A minibinder for the loops of a 2Fe-2S ferredoxin-type domain

The surface this binder covers is made of loops, where exposed tyrosine, methionine and tryptophan side chains lie among acidic residues and accessible backbone. It belongs to a 2Fe-2S ferredoxin-type domain-containing protein from Gammaproteobacteria. Nothing here is measured; every structure and outcome is computed.

The target sequence is: MAKPVFAVRLADGREARFQHAGSLLESLESQDIHIEYQCREGYCGSCRMKLREGHVHYTTEPMAWIDDDEILPCCCIPVTPLLLQ

The starting binder, 93 residues long, is: SHHQEMERLRRKARAMIEILQRQARDMRREVLREGNPEGVRLAEELLRTLRRLRERLRRSEGGFRALIEAMKRAFLGWKRRIKAAMREHRARQ

This is the structural model for those sequences.
Amino acid sequence: MAKPVFAVRLADGREARFQHAGSLLESLESQDIHIEYQCREGYCGSCRMKLREGHVHYTTEPMAWIDDDEILPCCCIPVTPLLLQ
Amino acid sequence: SHHQEMERLRRKARAMIEILQRQARDMRREVLREGNPEGVRLAEELLRTLRRLRERLRRSEGGFRALIEAMKRAFLGWKRRIKAAMREHRARQ
């Protein structure tokens, strides 16, 4: 039996799957989806993305200021399928 | 080596404080724009706190890991309060 996998869709039509990663950023990078970052620790905000649908769990409390419709992929993992912008 | 790790942490602390100060100034600008005097007061306290931490960093010859943690604690504490003030202000609009 396979572990649950979450589909992660981007607004440009690209799709990825979240599995076997410590963060959403790591998962997307391993699938050749480039995400801007500087700190990877949630304080700089460079990796922020808009979350159109779905929910995430933060493994480290995000320090950077983000809007209610934004996430920091470097310090969270999905808990549902996601639609990112 | 120990010296290399200390220098790495010093550079990290310097980069972090600059980023946090920029975000705090952005928060102040936003709360000022929306006419939120409590938000402004809180953002100014955050900026005062970050200035003190920046001066600690400038004077320090060690203890950079502890200083980084102090920066994180201070920023998160004030950010939560500023966010709460913004939510309350917007609820009254």

The binder meets the loops with helices 1 and 3. Each candidate makes substitutions in the baseline, the best binder so far, and is compared with it.

Would Lys12 to Leu tighten or loosen the grip on the target? Loosen it, the prediction says. On helix 1, Lys12 forms a salt bridge with target Glu41, which an uncharged leucine cannot do. The candidate cannot be placed reliably on the target, so blaming the missing charge is an inference.

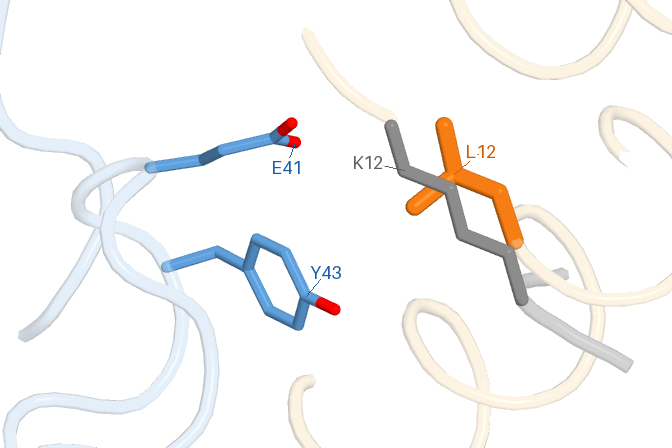
Lys12 to Leu near target Glu41 and Tyr43, with the old side chain gray, the new one orange and target residues blue. In every panel, a dashed line is a polar contact in that particular model; a bond that most other predictions lack is treated as absent in the text.

Could Glu30 to Arg with Lys72 to Arg give the binder a tighter hold? Yes, a tighter predicted hold. Glu30 on helix 1 has no lasting partner, whereas Arg30 pairs with target Asp67 and rests against target Trp65. Position 72 on helix 3 keeps touching target Met63, which binder Met16 now also reaches. Reversing the charge near an aspartate plausibly helps, but neither substitution is tested alone. Both enter the baseline.

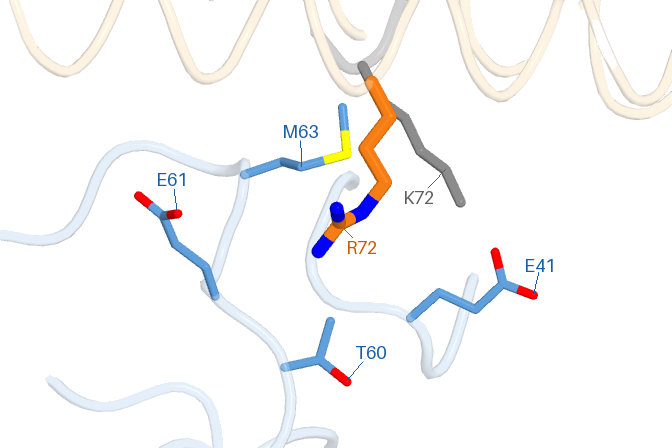
Lys72 to Arg near target Glu41, Thr60, Glu61 and Met63.

Does Leu76 to Val weaken or strengthen binding? It weakens it in the model. Leu76 on helix 3 lies against target Glu61 and Met63, while valine reaches only Met63. The shorter reach seems to cost more than binder Ile82 gains by settling against target Trp65. Leucine stays.

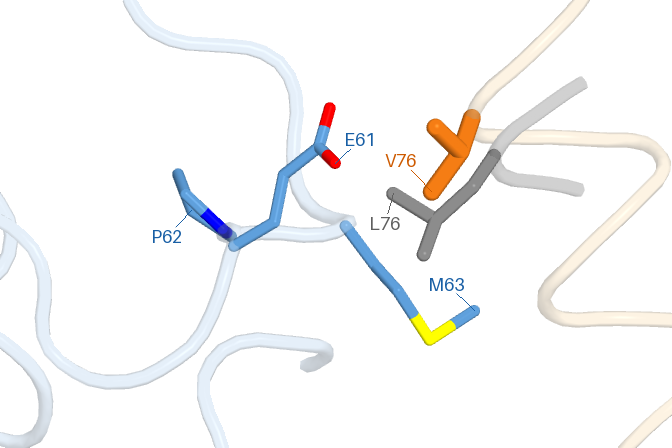
Leu76 to Val beside target Glu61, Pro62 and Met63.

Is Ile82 to Gln beneficial, detrimental or neutral? Beneficial, as computed. Ile82 on helix 3 only grazes target Trp65; glutamine packs against it, and binder Trp78 joins in. Binder Arg30 leaves that ring, and binder Arg80 loses its salt bridge to target Glu61. Glutamine's longer reach may let helix 3 cover the tryptophan better, and Gln82 joins the baseline.

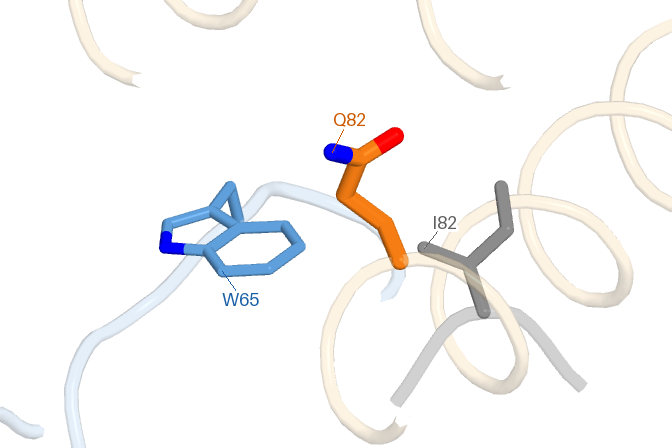
Ile82 to Gln beside target Trp65.

The candidate with Met27 to Phe and Lys79 to Phe binds better than the baseline: agree or disagree? Disagree; it is predicted to bind far worse. Position 27 on helix 1 still touches target Trp65. On helix 3, Lys79 hydrogen-bonds to the backbone of target Pro62, Met63 and Ala64, whereas Phe79 merely leans on Met63 and Ala64. Binder Gln23 also loses its bond to the target's Trp65 backbone. These losses probably outweigh new salt bridges elsewhere, though the blame cannot be divided between the substitutions.

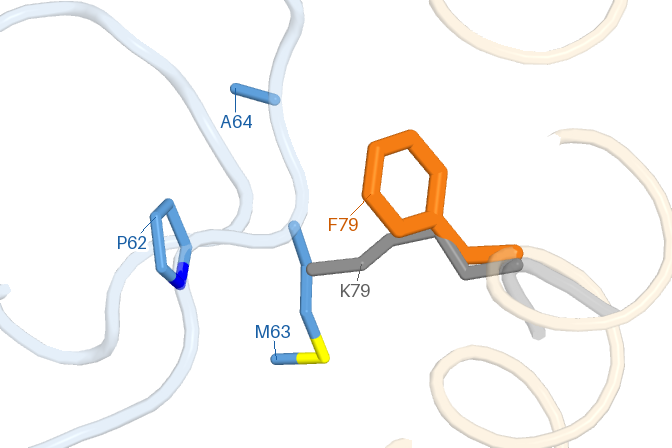
Lys79 to Phe near target Pro62, Met63 and Ala64, with the old binder laid onto the new pose.

With Gln82 to Phe, is binding tightened or loosened? Loosened, by the look of the model. Phenylalanine still meets target Trp65, but binder Trp78 comes off that ring, and binder Lys83 loses a hydrogen bond to the backbone of target Ile66. The new side chain may unsettle its neighbours.

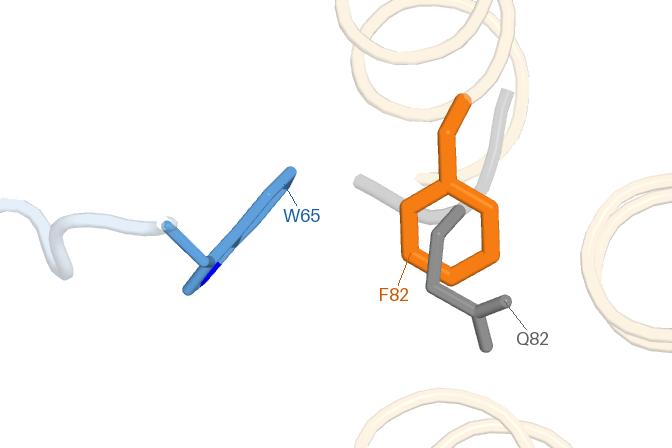
Gln82 to Phe beside target Trp65.

Would Gln82 to Val tighten or loosen the grip? It is expected to loosen it. Valine also touches target Trp65, with the same losses at binder Trp78 and Lys83. Both replacements gain a bond from binder Arg72 to the target's Glu61 backbone, apparently without making up the difference. Since isoleucine, phenylalanine and valine all trail glutamine, its flexible, polar character may matter more than size. Gln82 stays.

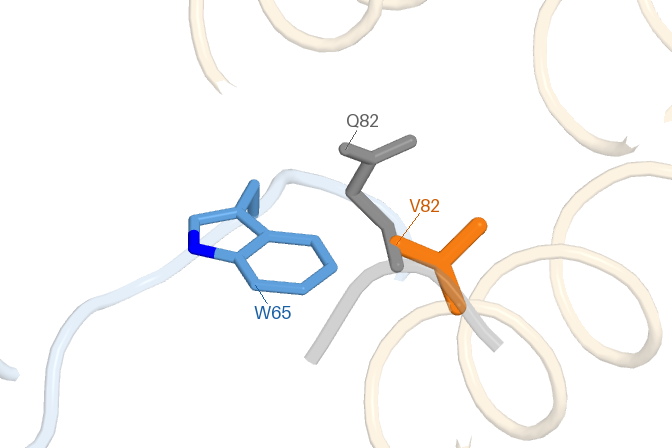
Gln82 to Val beside target Trp65.

Could Trp78 to Arg with Lys79 to Phe give a tighter hold? No, the computed hold is far looser. Trp78 lies against target Trp65, but Arg78 finds no steady partner. Phe79 touches target Met63, Ala64 and Trp65, yet its ring cannot donate lysine's hydrogen bonds. New salt bridges from binder Lys83 and Arg87 to target Asp68 do not rescue the candidate. Both Phe79 candidates fare badly, which implicates position 79 without isolating it.

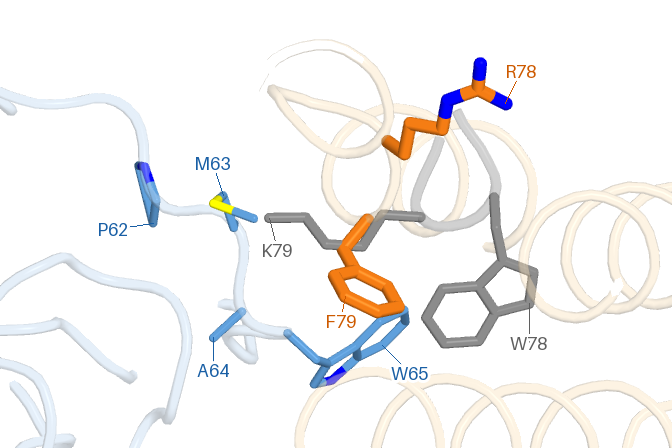
Trp78 to Arg and Lys79 to Phe near target Pro62, Met63, Ala64 and Trp65.

Does Met27 to Tyr weaken or strengthen binding? It weakens predicted binding. Either side chain touches target Trp65, but with tyrosine, binder Lys83 loses its bond to the target's Ile66 backbone, while binder Lys79 gains contact with target Ala64. Pliable methionine may fit beside the tryptophan more easily than a rigid ring, and it stays.

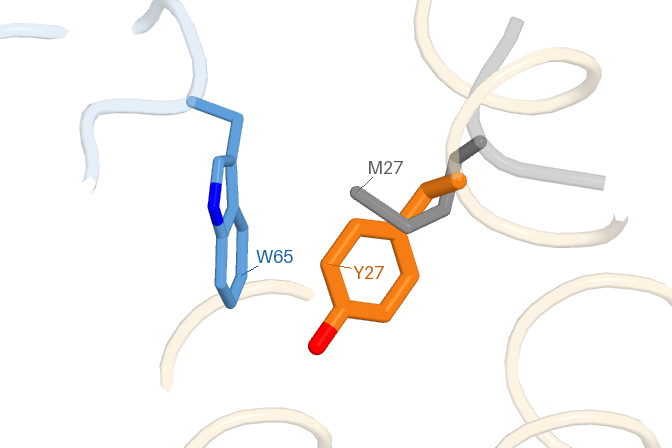
Met27 to Tyr beside target Trp65.

Is Lys12 to Ile beneficial, detrimental or neutral? Detrimental, in the prediction. The salt bridge to target Glu41 disappears, and isoleucine only brushes target Tyr43. Together with the leucine result, this suggests that charge serves position 12 better than hydrophobic bulk.

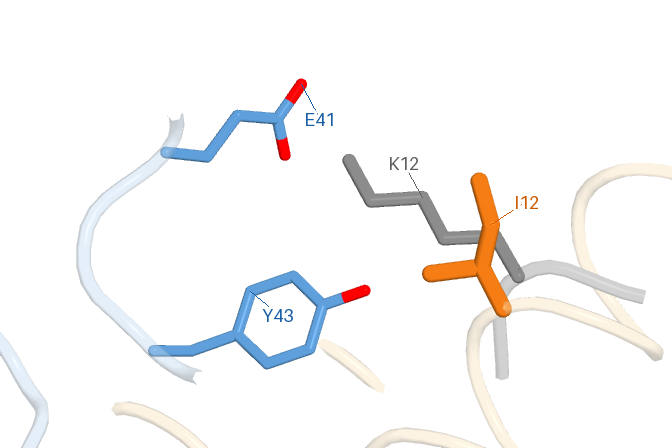
Lys12 to Ile near target Glu41 and Tyr43.

Met71 to Leu makes a better binder than the baseline: agree or disagree? Disagree; the two are predicted to be about equal. Either side chain at this helix 3 position only skims target Met63, so there is probably little to gain or lose. The baseline keeps Met71.

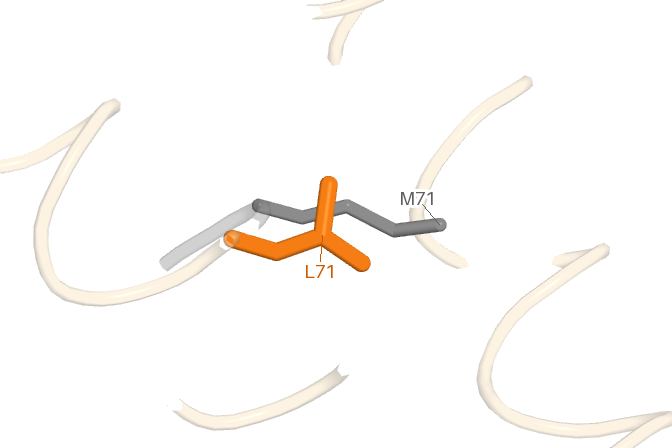
Met71 to Leu, with no target residue close enough to be drawn.

With Leu20 to Ile, is binding tightened or loosened? Loosened, going by the model. Leu20 on helix 1 sits against target Met63, which isoleucine hardly reaches, and binder Gln23 loses contact with target Ala64. The two side chains are the same size, so the position of the branch is the likely cause. Leucine stays.

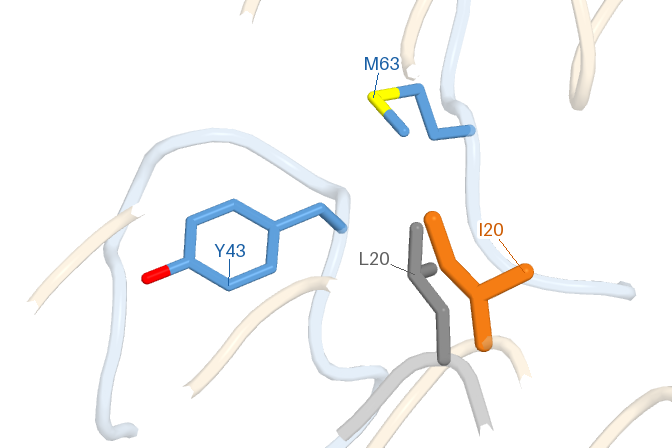
Leu20 to Ile near target Tyr43 and Met63.

Would Gln23 to Val with Met71 to Val tighten or loosen the grip? Loosen it greatly, the prediction says. From helix 1, Gln23 links the target's loops by hydrogen-bonding to the backbone of Tyr43 and Trp65, which valine's side chain cannot do. Met71 is peripheral, making position 23 the likelier cause. However, the substitutions come together, and the modelled complex is too uncertain to show new contacts.

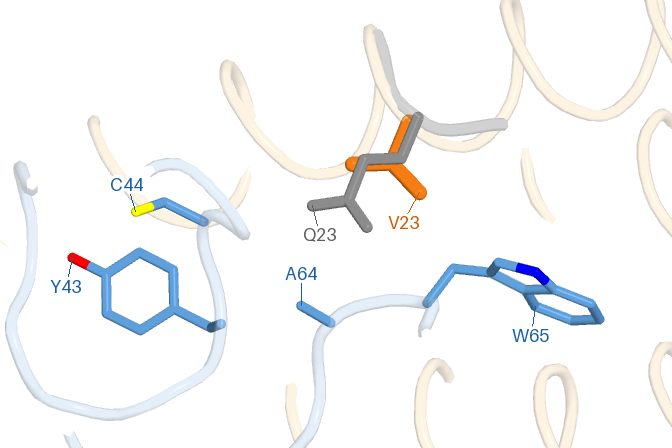
Gln23 to Val near target Tyr43, Cys44, Ala64 and Trp65.

Could Phe75 to Met give the binder a tighter hold? Yes, the modelled hold is tighter. Both side chains reach from helix 3 to target Met63. Binder Arg72 gains a bond to the target's Glu61 backbone, and binder Lys79 settles against target Ala64. Meanwhile, target Met63 loses its contacts with binder Leu20 and Leu76 and its backbone bond to Lys79. Flexibility may improve the fit, but this mixed exchange does not clearly explain the gain. Met75 enters the baseline.

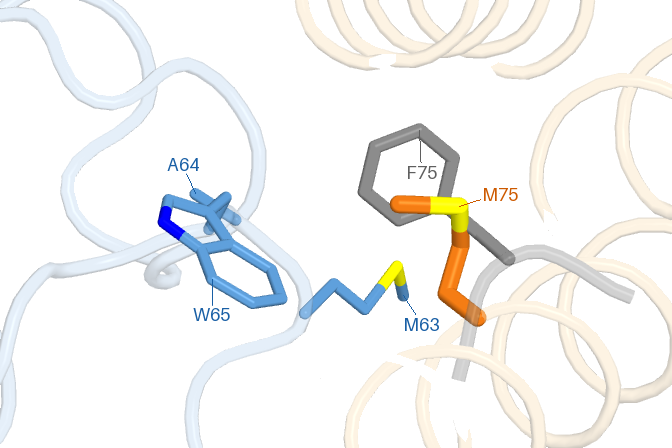
Phe75 to Met near target Met63, Ala64 and Trp65.

Does Met16 to Trp with Lys83 to Tyr weaken or strengthen binding? The pair is predicted to weaken it. Position 16 on helix 1 still touches target Tyr43 and Met63. Position 83 on helix 3 still meets target Trp65 and bonds to the Ile66 backbone, and binder Leu76 regains target Met63. The contacts do not explain the decline, and neither substitution is kept.

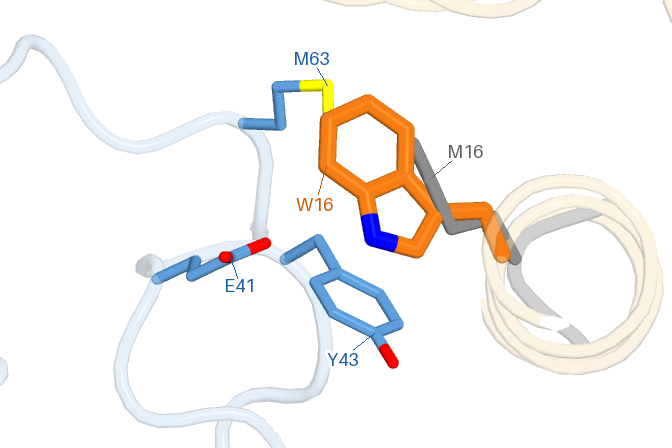
Met16 to Trp near target Glu41, Tyr43 and Met63.

Is Arg30 to Tyr with Arg72 to Trp beneficial, detrimental or neutral? Strongly detrimental, as computed. Tyr30 gives up the salt bridge to target Asp67 and finds no lasting replacement. Trp72 lies against target Thr60 and Met63 but loses arginine's bond to the Glu61 backbone. Removing positive charge near acidic loops probably hurts, though each substitution's share is unknown. Both arginines stay.

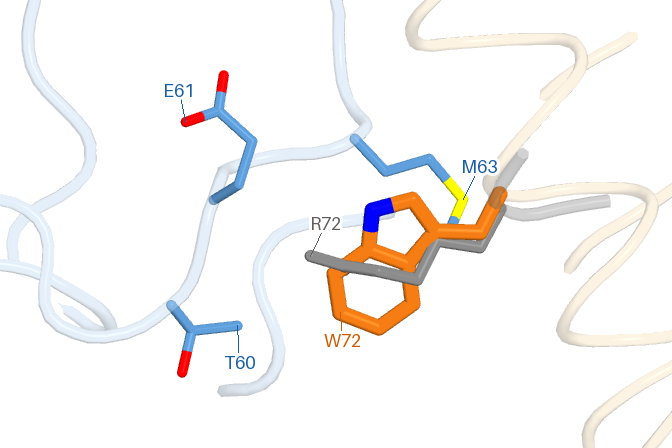
Arg72 to Trp near target Thr60, Glu61 and Met63.

The best design overall carries Glu30 to Arg, Lys72 to Arg, Phe75 to Met and Ile82 to Gln, and is predicted to bind far better than the start, with a confidently modelled interface.

Its sequence is: SHHQEMERLRRKARAMIEILQRQARDMRRRVLREGNPEGVRLAEELLRTLRRLRERLRRSEGGFRALIEAMRRAMLGWKRRQKAAMREHRARQ

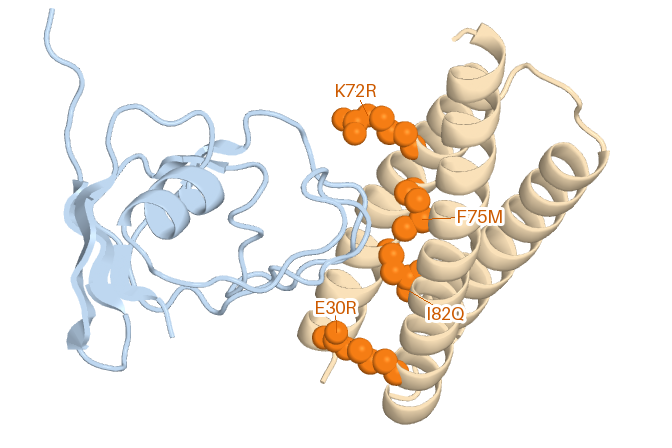
The whole final complex, with the target pale blue, the binder pale orange and side chains that differ from the start as orange spheres.

Against this target, the predictions favor a binder that meets acidic side chains with positive charge and exposed backbone with hydrogen bonds. Binder Lys12 and Arg30 pair with target Glu41 and Asp67, while binder Gln23, Arg72, Lys79 and Lys83 bond to the loop backbone. Packing completes the interface: binder Met16 and Ile19 cover target Tyr43, binder Met16 and Met75 meet target Met63, and binder Met27, Trp78, Lys79, Gln82, Lys83 and Met86 surround target Trp65.

The predictions prefer flexible methionine at binder positions 27 and 75, glutamine at 82, and leucine at 20 and 76. They argue against hydrophobic replacements at 12 and 82, and against branching close to the backbone at 20 and 76. On the evidence of paired substitutions only, they also disfavor valine at 23 and aromatic rings in place of the positive side chains at 30, 72, 79 and 83.